Nanobody variants against a Rieske domain-containing protein

Target sequence: MSGRYRLTSVETVENEGTWLFTVRDERDEDVEVLLVPCEDDEGGAVEAWVNSCTHEAQPLYREGVGAAVREGAVVCPKHGSMFDTCSGYCDNGPAAETTLPSVEISVEDGQVYLTDGDVRFLRAGPSEDDDDDDGPSSTSHLRL

Starting nanobody: EVQLVESGGGLVQAGGSLRLSCVASGITIEDDIMAWYRQPPGNERDWVATIVDEKTFYADSVKGRFTVSRDNAKNTLYLQMNSLEPEDTATYYCWDYENQIWGQGTLVTVSS

This is the structural model for those sequences.
Amino acid sequence: MSGRYRLTSVETVENEGTWLFTVRDERDEDVEVLLVPCEDDEGGAVEAWVNSCTHEAQPLYREGVGAAVREGAVVCPKHGSMFDTCSGYCDNGPAAETTLPSVEISVEDGQVYLTDGDVRFLRAGPSEDDDDDDGPSSTSHLRL
Amino acid sequence: EVQLVESGGGLVQAGGSLRLSCVASGITIEDDIMAWYRQPPGNERDWVATIVDEKTFYADSVKGRFTVSRDNAKNTLYLQMNSLEPEDTATYYCWDYENQIWGQGTLVTVSS
């Protein structure tokens, strides 16, 4: 059974410029994901890209600052590689000819949903706000 | 002719402060993506800080100690360096991402 999780609205992503959330992947690692607006003739209004420059894993979005977006591209601040907001593709700088990893999302009725079966939503915002410690915190094993 | 010229380097004691300047000519930097890099002796050029519009980004090694800013009226990019450490010793370069040009560099030496 496929499920989906409502992340936020398209309007929120457009108003904030970028919107960060955290998921847990199949290896039980926290992964930050950045929503960005995309004006695409093929119908995408928002895309989801992993918050890590492909060159040196430099964060694209920084808490308190956000991400730098210039002319339809997310700018890696370290070396100036620019990743197209719609495709995630970079054609310049040290990250040239690479594409940002993504998670699967869908947009319906102005709402953005996480639909990727290989990850589990943890929280809006950065990975440094961890889950509750009440349970057995060292046991990682289930993909969700 | 488009040029970036760094200045303000010198010898400083550990714990001290310096402010570097990068003056641009032949271009207006107001809307440019600009950065500071440094090259320690015998090493590769490393990223220090970037400014995009009003957002500033820093390498982990300098976060909290260095501040990048610009003065559009003077067409100048600044790097304020506080709490300097011997490992901050390097030639510091200014970079304009849009024009793909480097400055000539200014040497900072931090002594113990």
């Amino acid at each position: 059974m496929s499920g989906r999780y409502r992340l936020t609205s398209v309007e929120t992503v457009e108003n904030e410029g970028t919107w960060l959330f955290t998921v847990r992947d199949e290896r039980d690692e926290d992964v930050e994901v950045l929503l960005v607006p995309c004006e695409d003739d093929e119908g995408g209004a928002v895309e989801a890209w992993v918050n890590s420059c492909t060159h040196e894993a430099q964060p694209l979005y920084r808490e308190g600052v956000g991400a730098a977006v210039r002319e339809g591209a997310v700018v890696c601040p370290k070396h100036g590689s620019m990743f197209d907001t719609c495709s995630g593709y970079c054609d310049n700088g040290p990250a040239a000819e690479t594409t940002l990893p993504s998670v699967e999302i869908s947009v319906e009725d102005g709402q953005v949903y996480l639909t990727d079966g290989d990850v589990r939503f943890l929280r809006a915002g950065p990975s440094e706000d961890d889950d509750d410690d009440d349970g057995p915190s060292s046991t990682s094993h289930l993909r969700l | 002719e488009v040029q970036l010229v760094e200045s303000g380097g010198g010898l400083v004691q550990a714990g001290g402060s310096l402010r570097l300047s990068c003056v641009a000519s032949g271009i207006t930097i107001e809307d440019d993506i600009m950065a500071w890099y440094r090259q320690p002796p015998g090493n590769e050029r490393d990223w220090v800080a970037t400014i995009v519009d009003e957002k500033t980004f820093y390498a982990d090694s300098v976060k909290g100690r260095f501040t990048v800013s610009r003065d559009n009226a003077k067409n100048t990019l600044y790097l304020q360096m506080n709490s300097l450490e011997p490992e901050d010793t390097a030639t510091y370069y200014c970079w304009d991402y849009e024009n793909q040009i480097w400055g000539q560099g200014t040497l900072v030496t931090v002594s113990s």

The site combined target strand residues A68, R70, V75 and G80 with neighbouring loops, including R62, V65, A67 and P77 to H79. Numbering runs sequentially along each chain, without an antibody scheme. All structures and outcomes here were computed, and none was measured.

In the starting binder, V52, K55 and F57 of CDR2 covered a largely nonpolar patch formed by target V65, A68 and P77. Binder Y37, W47, T50 and Y97 hydrogen-bonded to the target backbone between P77 and G80, while D53 and E98 formed salt bridges with target R70. Each variant was built on the baseline, the best design up to that point, and compared with it.

K55Y with F57M, both in CDR2, ranked far worse. K55 had touched target V65 and hydrogen-bonded to the A67 backbone, and F57 had rested against R62, V65, A68 and P77. The variant had no reliable bound model. Either the bulky tyrosine or the loss of the flat phenyl ring could have been responsible.

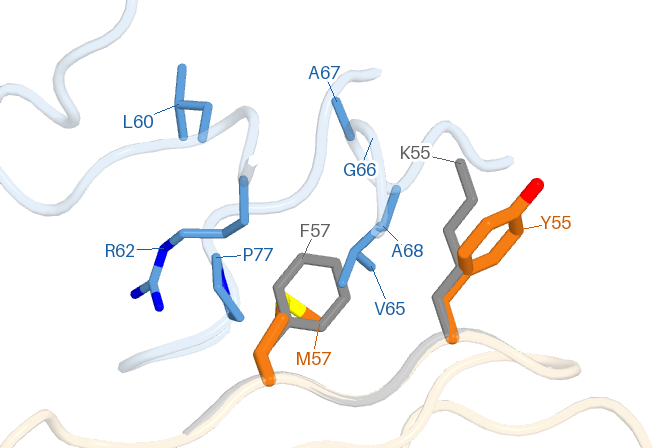
K55Y and F57M overlaid on the earlier pose near target R62, V65, A68 and P77, with old side chains gray, new ones orange and target residues blue. Dashes in these pictures mark polar contacts in a single prediction; the text counts only contacts that most of the models share.

T28I with D31E, in CDR1, ranked about level with the baseline. Position 28 made no lasting target contact either way. Position 31 kept its hydrogen bond to target R70, which ran through the backbone and so needed no particular side chain. The binder's D53 salt bridge disappeared without an evident net cost.

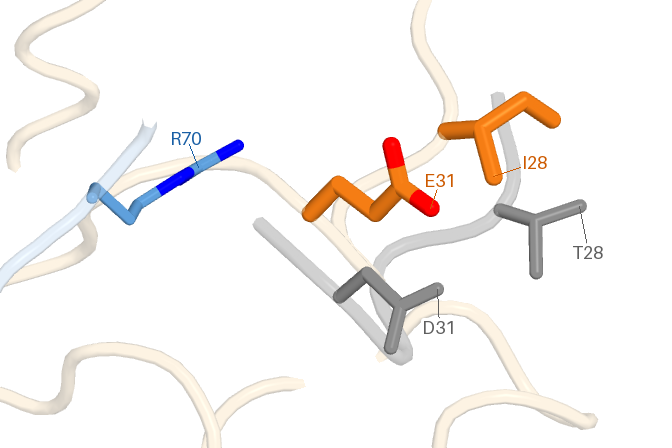
T28I and D31E with target R70.

V52I with T56I, in CDR2, was predicted to strengthen binding and became the baseline. Valine had reached only target A68, whereas isoleucine, one carbon larger, also met V75 and P77. Position 56 only grazed V65 before and after. Binder F57 gained contact with A67, and W47 lost its hydrogen bond to P77. Fuller coverage of the nonpolar patch was a plausible cause, though the swaps were not separated.

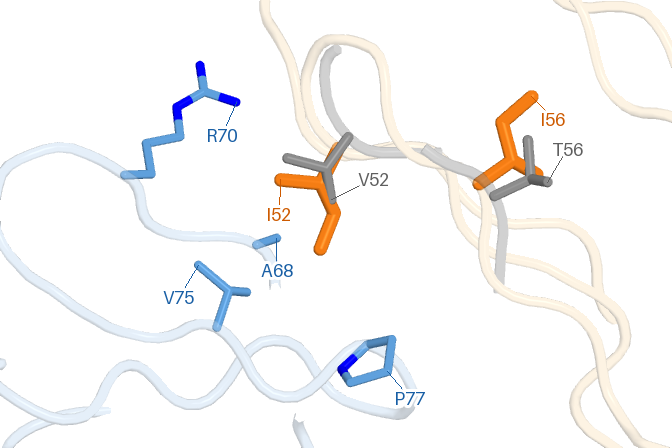
V52I and T56I with target A68, R70, V75 and P77.

I52L was inferior by the score. Leucine kept target A68 and touched R70, but gave up V75 and P77. Binder K55 lost its hold on the V65 backbone, A67 and A68, although W47 and Y97 gained hydrogen bonds to P77. Since the two isomers are alike in size, the position of the branch probably mattered.

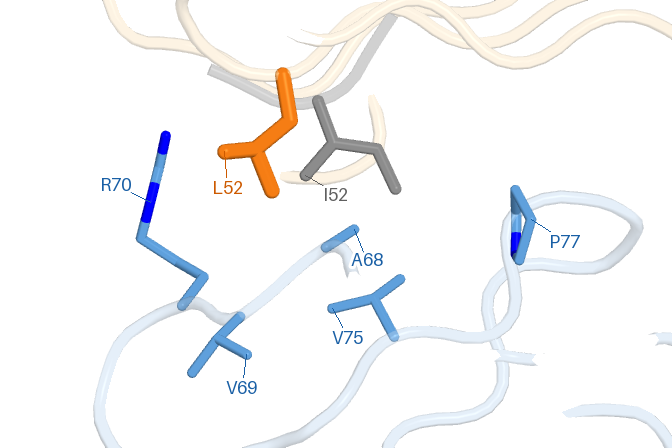
I52L with target A68, R70, V75 and P77.

I52M was predicted to impair binding severely. Isoleucine's contacts with target A68, V75 and P77 gave way to an uncertain pose. Methionine is also hydrophobic, but its long, flexible chain may have suited this spot less than a compact, branched one.

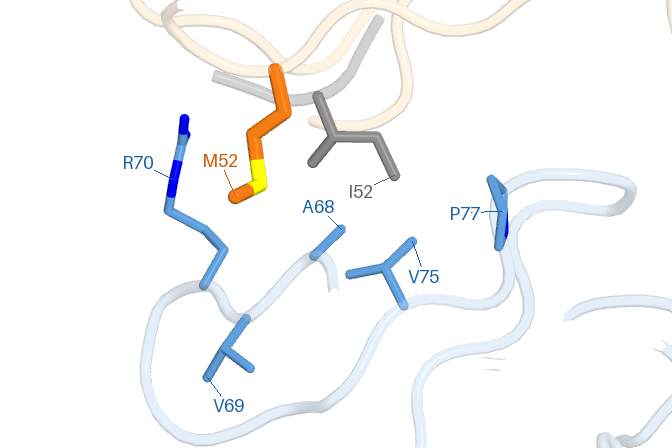
I52M with target A68, R70, V75 and P77.

D53P, in CDR2, ranked far below the baseline. It removed a salt bridge to target R70, and the complex could not be modelled with confidence. Proline also restricts the backbone, so loop shape may have suffered along with charge pairing.

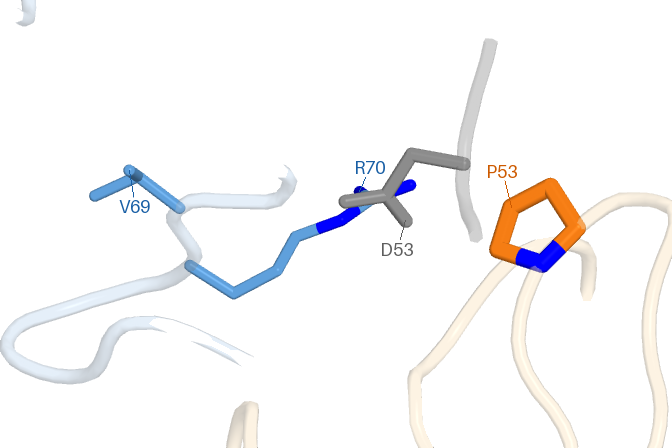
D53P with target V69 and R70.

D32E, in CDR1, left predicted binding essentially unchanged. Both acids only brushed target R70, so the extra length apparently offered little. Binder I52 lost contact with P77, and K55 with A68, but the ranking did not reflect this.

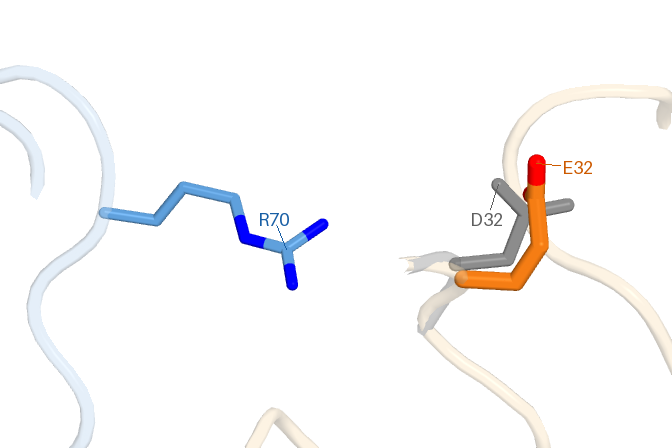
D32E with target R70.

I52L with F57Y was far inferior by the score, and no dependable pose emerged. Binder I52 and F57 had both pressed on target A68 and P77. Leucine alone had done less harm, which suggested that tyrosine's added hydroxyl was poorly accommodated, at least alongside L52.

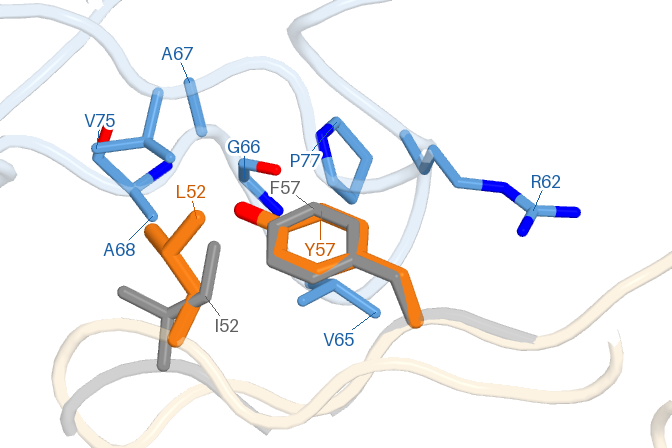
I52L and F57Y overlaid on the earlier pose near target R62, V65, A68 and P77.

F57L with Y58E, in CDR2, was predicted to weaken binding greatly. F57 had spanned target R62, V65, A67, A68 and P77, while Y58 had scarcely reached R62. The variant's placement was unresolved. Leucine may have been too small to replace the ring, but the new negative charge could also have contributed.

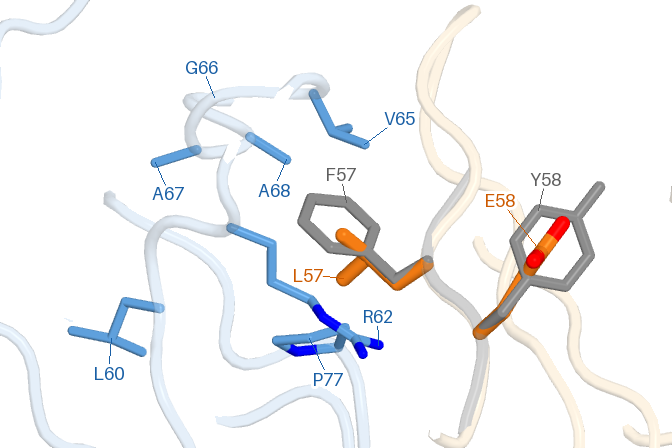
F57L and Y58E overlaid on the earlier pose near target R62, V65, A68 and P77.

D53I ranked much worse and had no trustworthy pose. Isoleucine could not replace the salt bridge to target R70. Because it lacks proline's ring, the result pointed to a need for aspartate's charge or small polar shape.

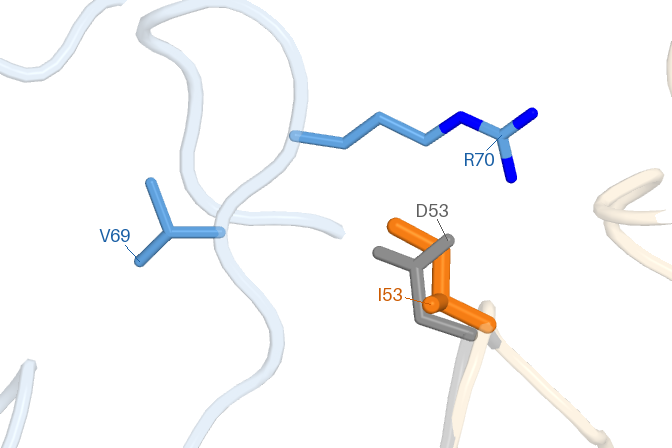
D53I overlaid on the earlier pose near target V69 and R70.

D31R with Y58R was superior by the score, and both swaps entered the baseline. Position 31 retained its backbone hydrogen bond to target R70, and position 58 stayed marginal to R62. The contacts did not explain the gain. Added positive charge might have suited this acid-rich target overall, but neither swap was tested alone.

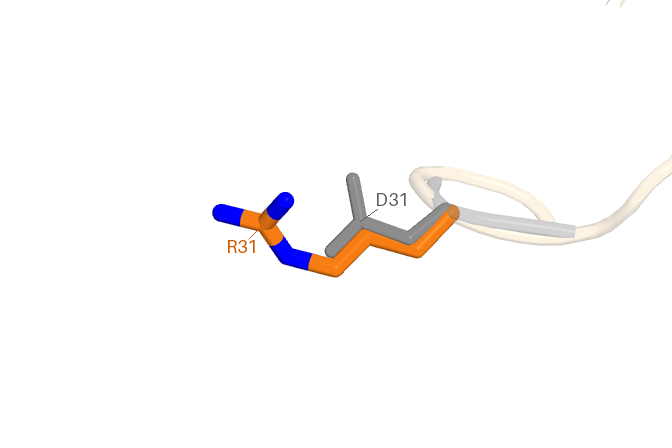
D31R, with the old binder overlaid on the new pose and no target residue near enough to draw.

I52L with F57P was predicted to impair binding heavily. The swaps replaced two binder side chains covering the patch around target A68 and P77, and left no credible pose. Beyond leucine's known cost, proline probably removed much of the ring's contact surface and may have distorted CDR2.

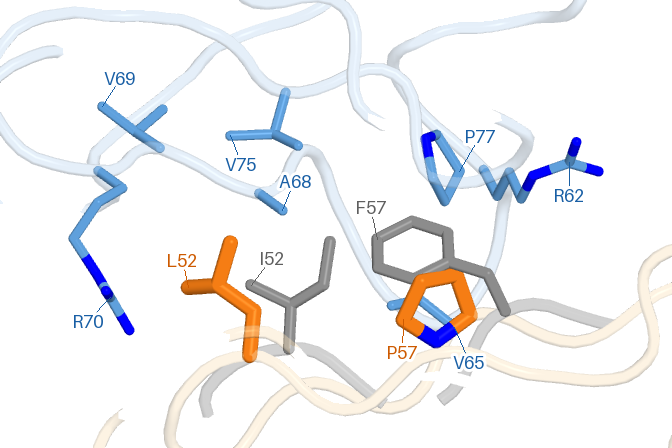
I52L and F57P with target R62, V65, A68 and P77.

I56S ranked worse. Both residues made only glancing contact with target V65, so the interface offered no clear explanation. Isoleucine's β-branching may have helped hold CDR2 in shape.

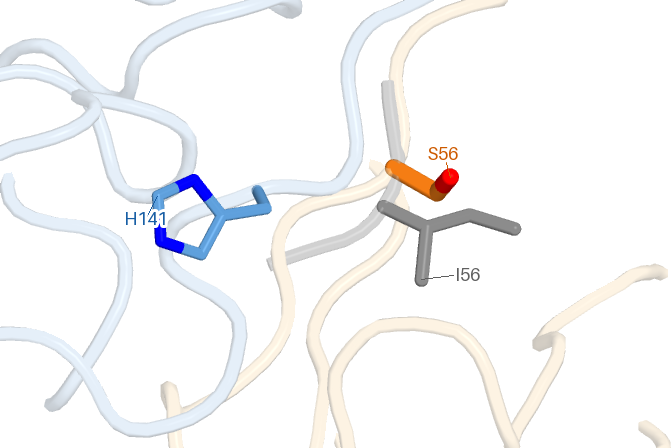
I56S with target H141.

I33E, in CDR1, was predicted to weaken binding sharply. Isoleucine had lain against target V75, and with glutamate the binding mode became uncertain. Although R70 was nearby, putting a charge against a nonpolar side chain was probably costly.

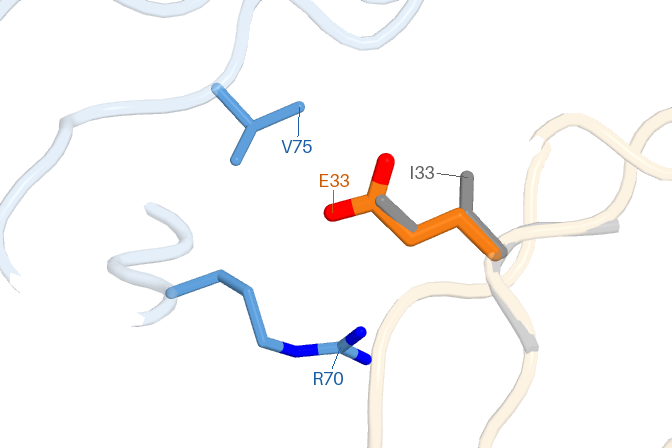
I33E overlaid on the earlier pose near target R70 and V75.

T50W with R58Q, in CDR2, ranked far worse and yielded no convincing complex. T50 had both touched target P77 and hydrogen-bonded to its backbone, whereas R58 had hardly contacted R62. Crowding by tryptophan seemed the likelier cause, though the lost charge could not be excluded.

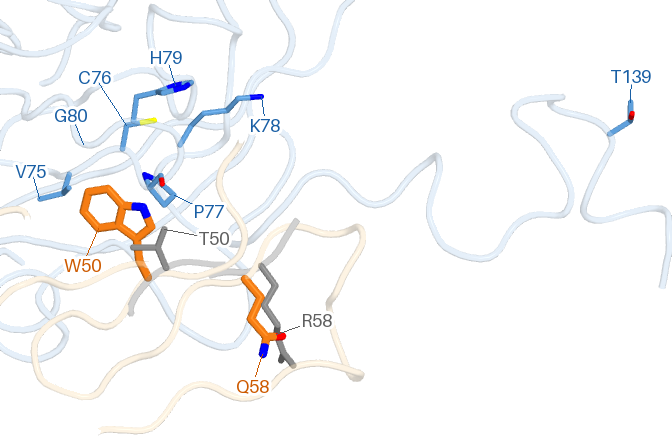
T50W and R58Q with target V75, P77, K78 and H79.

D53Y proved greatly inferior by the score, with no well-defined pose. Like proline and isoleucine, tyrosine removed the acid facing target R70, and its hydroxyl apparently could not substitute. The salt bridge had lapsed harmlessly in the T28I and D31E variant, so aspartate may also have supported the loop's shape.

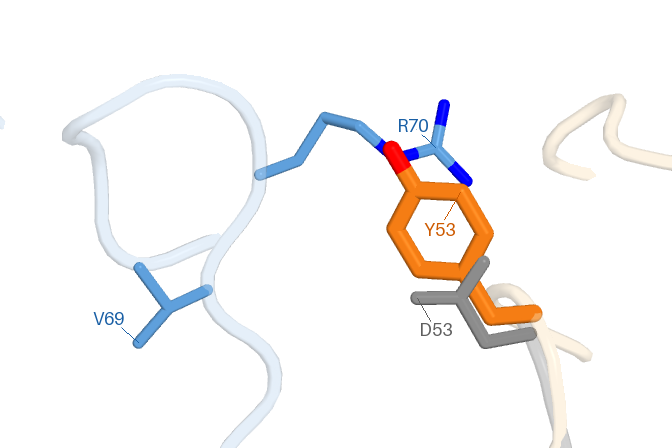
D53Y overlaid on the earlier pose near target V69 and R70.

T50M with Y97S was predicted to impair binding substantially. Methionine still touched target P77 but lost the hydrogen bond. In CDR3, Y97 had contacted target H79 and G80 and hydrogen-bonded to the G80 backbone and N92, while serine made no persistent contact. The pose shifted, separating binder I52 from P77 and K55 from A67. Either swap could have caused this.

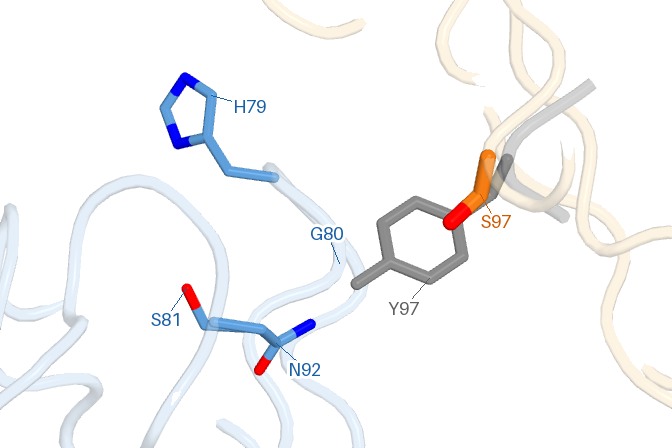
Y97S with target H79, G80, S81 and N92.

Y97I ranked better and was carried forward. Isoleucine stayed against target H79 but gave up G80 and both of tyrosine's hydrogen bonds, while binder framework residue Y37 gained a hydrogen bond to H79. Those tyrosine bonds thus appeared dispensable, and a smaller hydrophobic side chain may have let H79 settle closer to the framework.

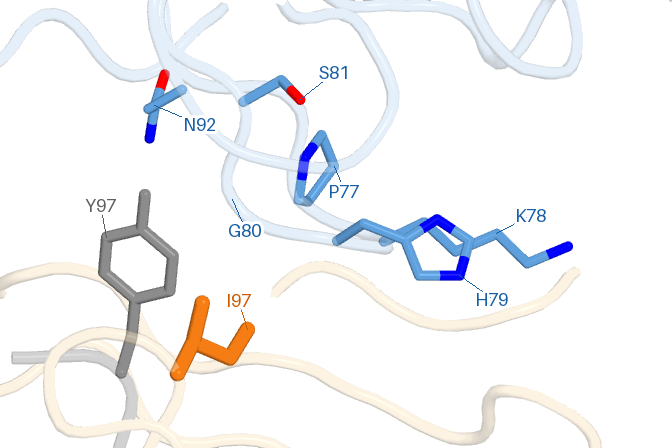
Y97I with target P77, H79, G80 and N92.

The best design overall carried D31R, V52I, T56I, Y58R and Y97I. It ranked far better than the start, and its interface was predicted with confidence.

Final sequence: EVQLVESGGGLVQAGGSLRLSCVASGITIERDIMAWYRQPPGNERDWVATIIDEKIFRADSVKGRFTVSRDNAKNTLYLQMNSLEPEDTATYYCWDIENQIWGQGTLVTVSS

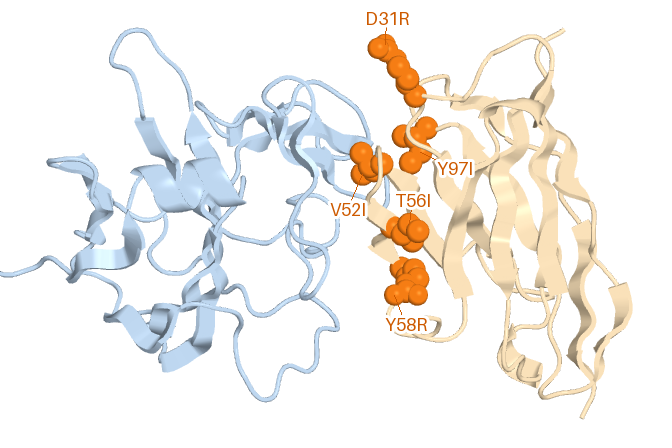
The final complex, with the target pale blue, the binder pale orange and side chains that differ from the start as orange spheres.

The predictions favored close nonpolar coverage of target V65, A68, V75 and P77, with isoleucine at binder position 52 and phenylalanine at 57, although 57 was only ever changed alongside another residue. Near target R70, they favored aspartate at binder 53 and a hydrophobe at 33, with E98 retained as a salt-bridge partner. Along target P77 to H79, the preferred design had a small hydrogen-bonding threonine at 50 and a compact hydrophobe at 97, supported by binder Y37, W47 and W95, while K55 held the backbone of target V65 and A67. At the binder's periphery, isoleucine outranked serine at 56, and arginines at 31 and 58 helped as a pair.

The models argued against leucine or methionine at binder 52, replacing D53, and an acid at 33. Less certainly, because the swaps came in pairs, they also disfavored bulky residues at 50 and replacing F57.